The target was a pyridoxamine 5'-phosphate oxidase putative domain-containing protein from Candidatus Glassbacteria.

Target sequence: METAKEINAMCKEVLAGAEWASIVTIDRGAPHLVATWGQYVTVYDDKTLLIPAGGYHRTAINLKSNPEMQLFAVSRKVKRPDGSIGQGCLIYGKGAVQTRGKFAGEIKKKYPWARGALVVKVKKVEIQL

Starting minibinder sequence: QSKIKVSFEFNFADPKEFAKEFEEMIQWFKDQLASGKLTPREVANIEFQLELNQKALEQLLKQ

Predicted complex (target, then binder):
């Protein structure tokens, strides 16, 4: 299992081909899930992801209490070394929903319906599968 | 027996449009678990994702 402290080339390939992503935050010790289209996940740089936040109200509250979060994406377009199809990427980071500022502005240009951006500062990625 | 309680938010204009993607992903996760090729850590992660996606689809279909 490959790991990195930032978004590497394989993780970028997985994110580019992902049909969907799950985003898990912590709500008083229990998981809280949001799902998004894979195409909504924007790689801003090797340590930063941006996701449009239409709602994400509970997610924002959770992240203010505990910014630790995970994003899991799978691309069925990426071929594994053994020849089988599909590769996953598990991303650990610290997140915040930002309704103002540079990142919110970038997201609102692409997704006018969004109230802001879920900004993920990536700490670690694990290539899954 | 579910081991975790999860809550869900959807960030879709029409969440029913995503139902087919949930179903396909759920089947893909099941196929990976059945393959015998996963490490114990990968099994744990995929089982968690499978459960989350199944519960998400269940909630989507109730809307």
């Amino acid at each position: 299992m490959e790991t990195a402290k930032e978004i590497n080339a394989m993780c970028k390939e997985v994110l580019a081909g992902a049909e969907w992503a799950s985003i898990v935050t912590i709500d008083r010790g229990a998981p809280h899930l949001v799902a998004t289209w894979g195409q909504y996940v924007t790689v801003y740089d090797d340590k930063t992801l941006l996701i449009p936040a239409g709602g994400y109200h509970r997610t924002a509250i959770n992240l203010k209490s505990n910014p630790e979060m995970q994003l899991f994406a799978v691309s069925r377009k990426v071929k594994r070394p053994d020849g089988s199809i599909g590769q996953g990427c598990l991303i650990y980071g610290k997140g915040a929903v930002q309704t103002r500022g540079k990142f919110a502005g970038e997201i609102k240009k692409k997704y006018p319906w969004a109230r802001g951006a879920l900004v993920v500062k990536v700490k670690k990625v694990e290539i899954q599968l | 027996q579910s081991k975790i309680k999860v809550s869900f938010e959807f960030n879709f204009a029409d969440p029913k449009e995503f139902a087919k993607e949930f179903e396909e992903m759920i089947q893909w996760f099941k196929d990976q678990l059945a393959s015998g090729k996963l490490t114990p850590r990968e099994v744990a992660n995929i089982e968690f994702q499978l459960e989350l996606n199944q519960k998400a689809l269940e909630q989507l279909l109730k809307q």

All structures and effects described here were computed with a structural model and, though plausible, remain unverified by experiment.

S7G+E24P+K37A+Q49L ranked worse than the starting sequence and was discarded. The model could not place it reliably. Binder Ser7 had paired its backbone with target Leu33, and binder Glu24 had formed a salt bridge with target Arg76. Glycine in a strand and proline in a helix may both have destabilized the fold.

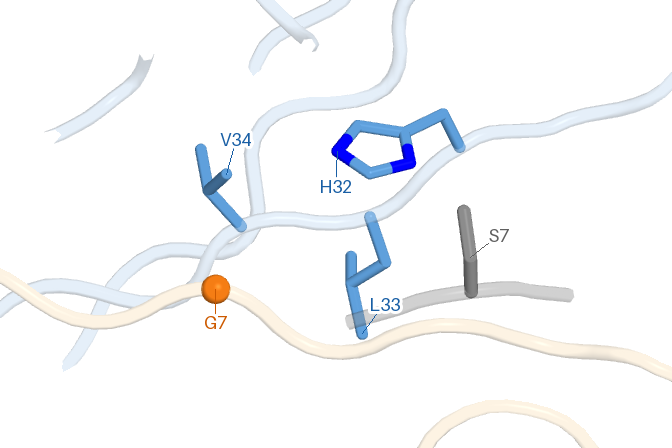
S7G, with the variant laid onto the earlier pose, is shown beside target His32, Leu33 and Val34 (old side chain gray, new orange, target blue). In every panel, a dashed line is a polar contact in that particular model; the text goes by what most predictions agree on, which may be fewer bonds.

E9I+E42K was predicted to be harmless, and the parent sequence stayed. Binder Ile9 still touched target Val34 and Tyr56 but lacked the glutamate's hydrogen bonds to the target's His57–Thr59 segment. New backbone pairing by binder Lys5 and a salt bridge from binder Lys42 to target Glu2 may have compensated.

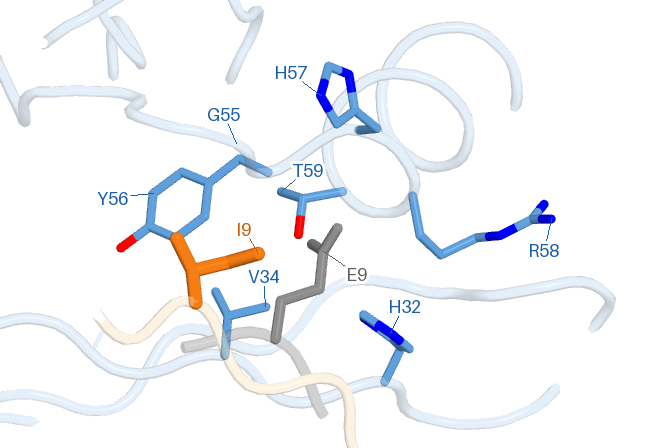
E9I is shown with target His32, Val34 and Gly55–Thr59.

M25E+W28F ranked better and became the parent sequence. Like the methionine, binder Glu25 lay against target Trp20, but it also reached Val74 and formed a salt bridge with Arg76. Binder Phe28 kept the tryptophan's contacts with target Val74, Arg76 and Leu129 and added Gly86. Either the charge pairing or the smaller ring could have helped.

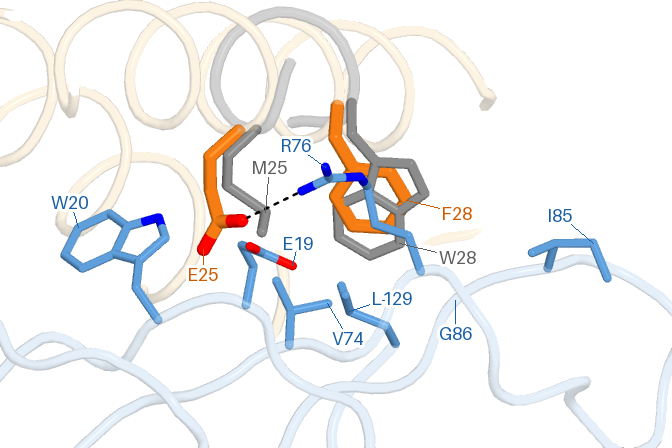
W28F and M25E are shown with target Trp20, Val74, Arg76, Gly86 and Leu129.

N11R+F18M was predicted to bind far worse, had no dependable pose and was dropped. Binder Asn11 had hydrogen-bonded to the backbone of target Pro52 beside Trp113, where a long, charged arginine may not have fitted. Binder Phe18 had rested on target Trp37.

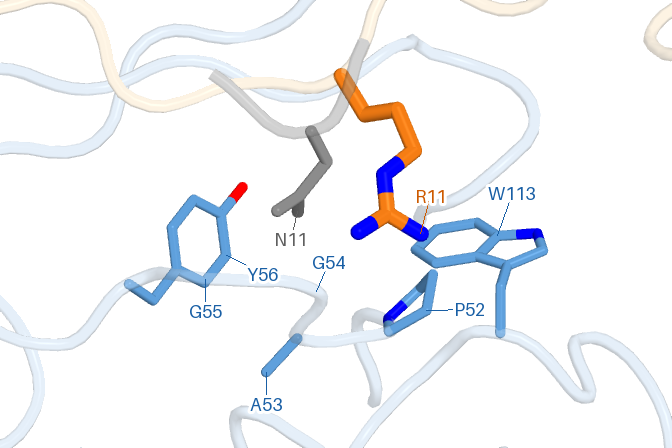
N11R is shown with target Pro52–Tyr56 and Trp113.

S7F+F18L+F29Y+R41E also ranked far worse and was set aside, its placement uncertain. Possible causes included a bulky ring at binder position 7, against target His32, and the charge reversal of binder Arg41, formerly paired with target Glu126.

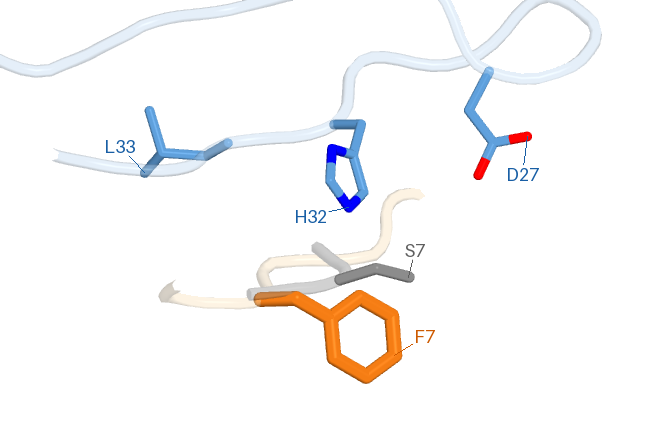
S7F is shown with target Asp27, His32 and Leu33.

F18M+Q49F was predicted to be helpful and was carried forward. Binder Gln49 had hydrogen-bonded to target Ser22 and touched Phe72. The phenylalanine covered both, plus Val24 and Leu90, plausibly suiting this largely hydrophobic sheet surface, while binder Asn53 took over the Ser22 bond. Binder residue 18 moved from target Trp37 to Trp20. The acceptance of F18M here suggested that N11R had caused the earlier setback.

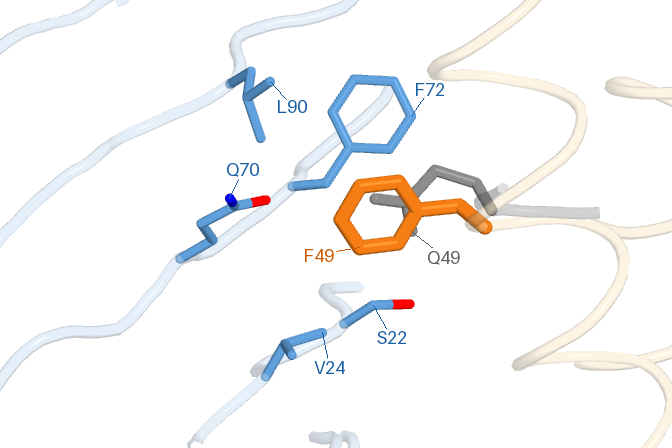
Q49F is shown with target Ser22, Val24, Phe72 and Leu90.

S7T+N45V left the ranking about the same and was not adopted. Binder Thr7 still touched target His32 but lost the serine's hydrogen bond to it and the backbone pairing with Leu33. Binder Val45 exchanged a hydrogen bond to target Gln128 for nonpolar contact with Phe72 and Leu90, so gains and losses may have cancelled.

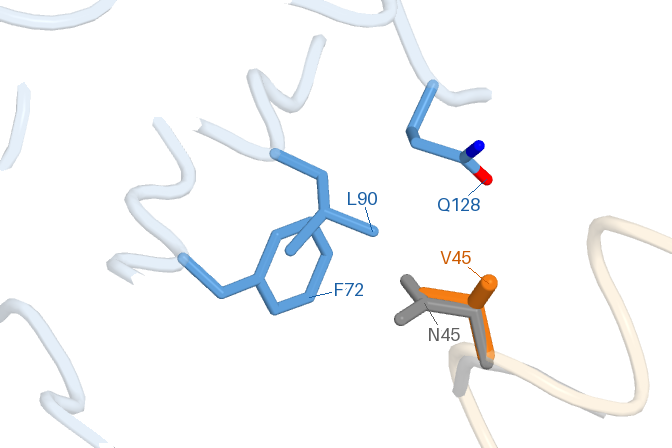
N45V is shown with target Phe72, Leu90 and Gln128.

E9R+E24F ranked far worse, leaving the parent sequence in place. Binder Glu9 had accepted a hydrogen bond from the backbone of target Tyr56, whereas arginine only grazed Val34. Since isoleucine had been tolerated there, the added length or positive charge was a likelier problem than the missing acid. Binder Phe24 lay on target Val74 and Arg76 but gave up the salt bridge to the latter.

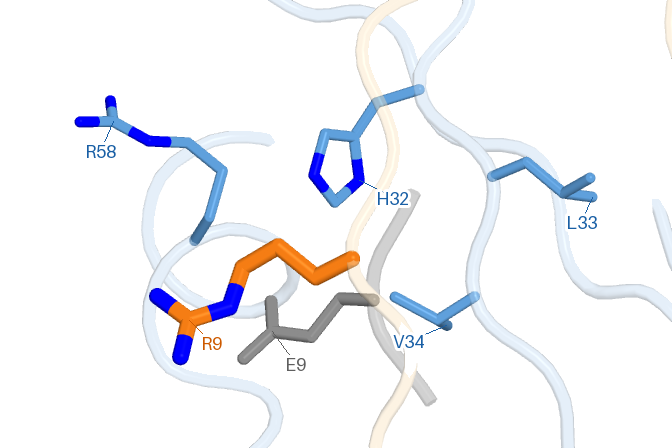
E9R, with the old binder laid onto the new pose, is shown with target His32–Val34 and Arg58.

K37R+E42D, a conservative pair, was predicted to bind far worse and was rejected. Binder residue 37 lost only a marginal contact with target Asp82, and binder Asp42 kept the hydrogen bond to the backbone of target Leu129. Binder Arg41 lost its bond to target Tyr92, but the contacts did not explain so large a drop.

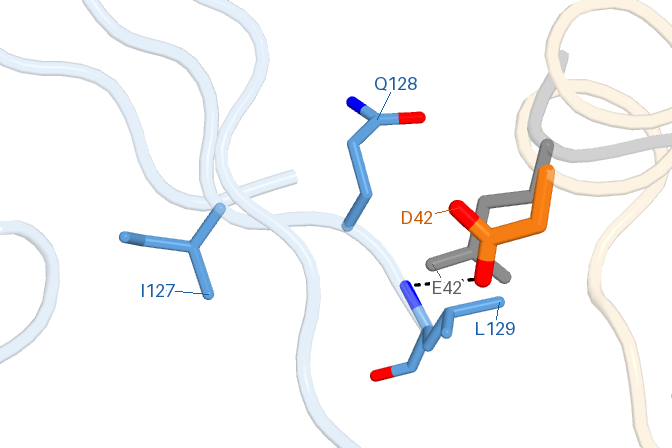
E42D is shown with target Ile127, Gln128 and Leu129.

F28A+L38V ranked far worse, yielded no trustworthy pose and was discarded. Binder Leu38 had only brushed target Leu129, so the likelier cause was removing the binder's Phe28 ring from among target Val74, Arg76, Gly86 and Leu129.

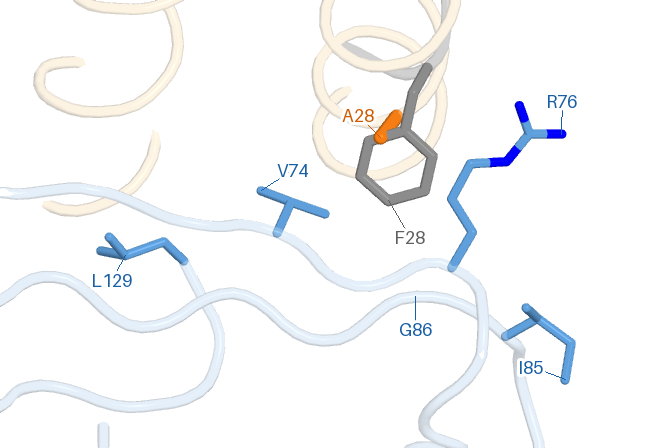
F28A is shown with target Val74, Arg76, Gly86 and Leu129.

N11M+F29N was predicted to be very harmful and was not kept. Its binding mode was unresolved. Binder Asn11 had sat against target Tyr40 and Trp113, and binder Phe29 against target Phe72 and Val74. A small polar amide was probably a poor match for that second, hydrophobic pair.

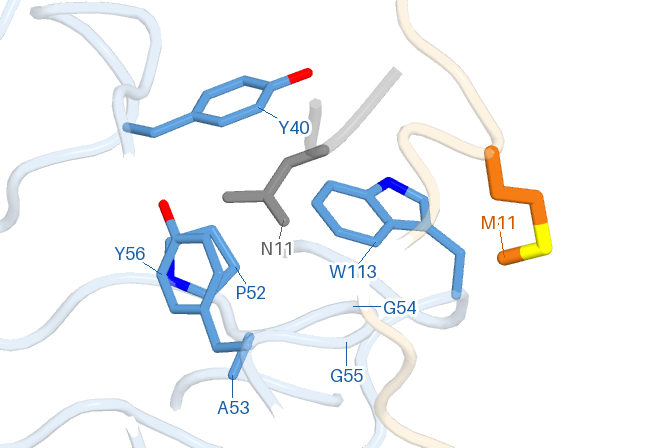
N11M, with the variant laid onto the earlier pose, is shown with target Tyr40, Pro52–Tyr56 and Trp113.

E21G+F29Y ranked far better and became the parent sequence. Binder Tyr29 preserved the aromatic contact with target Phe72 and Val74. Binder Glu21 had pressed against target Trp20 and Trp37 and paired with Arg76, while glycine left only faint contact with the tryptophans. Binder Glu9 meanwhile gained hydrogen bonds to target Arg58 and Thr59. Removing bulk may have let the binder settle better, although neither edit was tested alone.

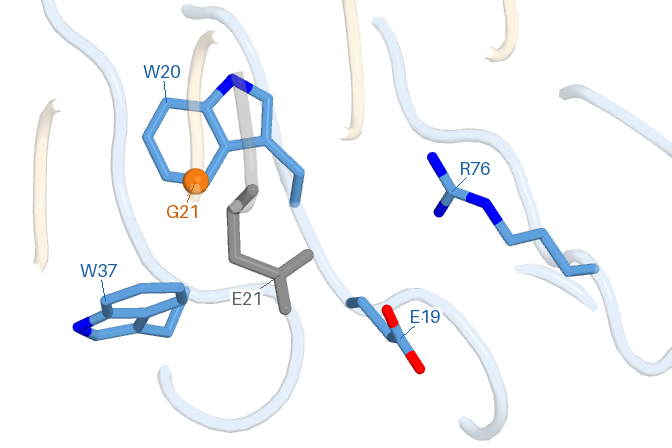
E21G is shown with target Glu19, Trp20, Trp37 and Arg76.

With G21L+N53G, the design ranked far worse, and the parent sequence was retained. Binder Leu21 added contact with target Glu19, Trp20 and Trp37 but may have restored the crowding. Binder Gly53 lost the asparagine's hydrogen bonds to target Trp20 and Ser22, an equally plausible cause.

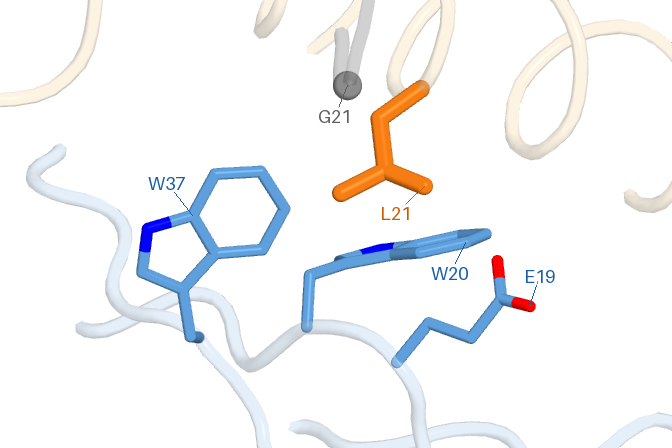
G21L is shown with target Glu19, Trp20 and Trp37.

I4T+E9D made little predicted difference and was not carried forward. Binder residue 4 still touched target Pro31. The shorter binder Asp9 lost the bond to target Thr59 but kept those to the Tyr56–Arg58 backbone, which apparently sufficed.

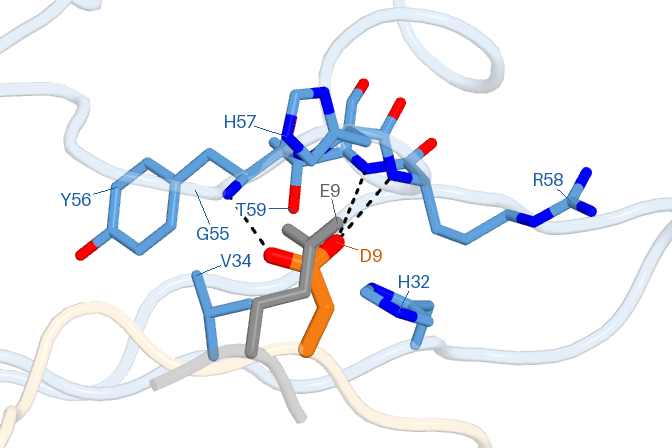
E9D is shown with target His32, Val34 and Gly55–Thr59.

I4M+E24D+S35E+E42S was predicted to bind better and replaced the parent sequence. Binder Met4 and Asp24 kept their predecessors' contacts. Binder Glu35 formed a salt bridge with target Arg80, where serine had made no lasting contact, and binder Ser42 hydrogen-bonded to target Gln128 instead of Leu129. Either new polar contact could have contributed, even though binder Glu25 lost its salt bridge to target Arg76.

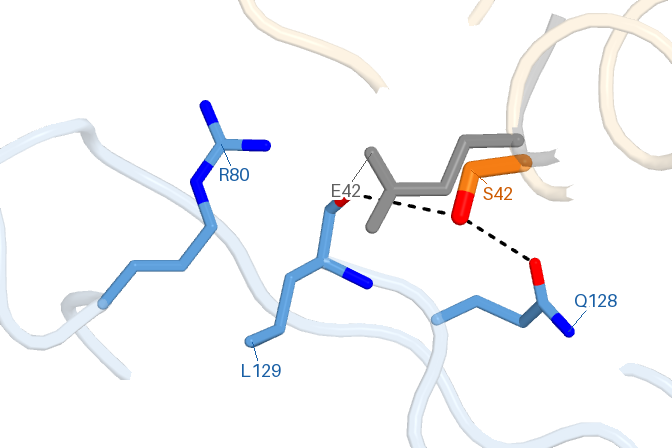
E42S is shown with target Arg80, Gln128 and Leu129.

E17A+N45V ranked about level, so the parent sequence stood. Binder Ala17 touched target Trp37 as the glutamate had. Binder Val45 again extended its contacts from target Gln128 to Phe72 and Leu90, without a net gain.

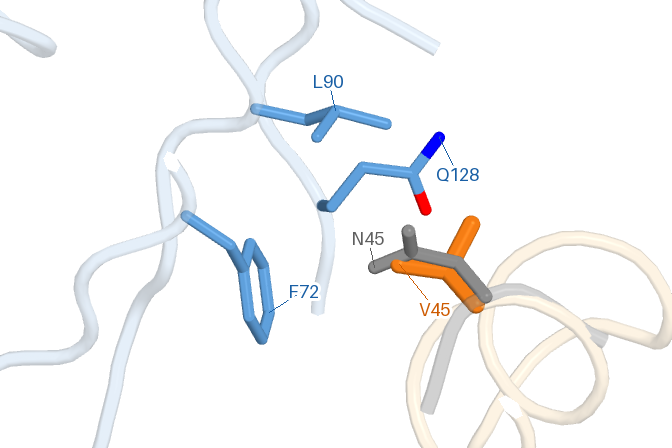
N45V is shown with target Phe72, Leu90 and Gln128.

The best design combined I4M+F18M+E21G+E24D+M25E+W28F+F29Y+S35E+E42S+Q49F. It ranked far better than the start, and its interface was modelled with confidence.

Final sequence: QSKMKVSFEFNFADPKEMAKGFEDEIQFYKDQLAEGKLTPRSVANIEFFLELNQKALEQLLKQ

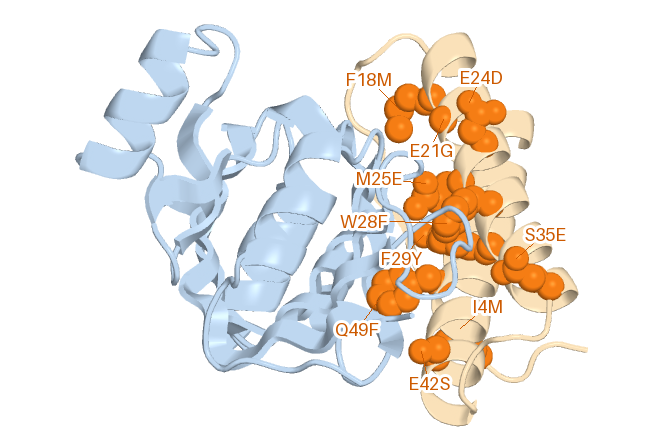
The whole final complex is shown with the target pale blue, the binder pale orange and the side chains that differ from the start as orange spheres.

Overall, the predictions favored aromatic side chains at binder positions 28, 29 and 49, covering the target's hydrophobic surface around Val24, Phe72, Val74 and Leu90. They also favored a binder strand paired with target Pro31 and Leu33, carrying serine or threonine at position 7. At binder position 9, an acid hydrogen-bonded to target Tyr56–Arg58, although isoleucine was tolerated. The best design left room beside target Trp20 and Trp37 with binder Gly21. Its polar contacts joined binder Glu35 to target Arg80, Arg41 to Glu126, Ser42 to Gln128, and Asn53 to Trp20 and Ser22.

Because edits always came in groups, the warnings were tentative. The predictions disfavored variants that removed the ring at binder position 28 or 29, replaced binder Asn11 with a longer residue, or put glycine or phenylalanine at 7, arginine at 9, proline or phenylalanine at 24, or leucine at 21. Reversing the charge of binder Arg41, removing binder Asn53 and introducing K37R+E42D also accompanied large predicted losses.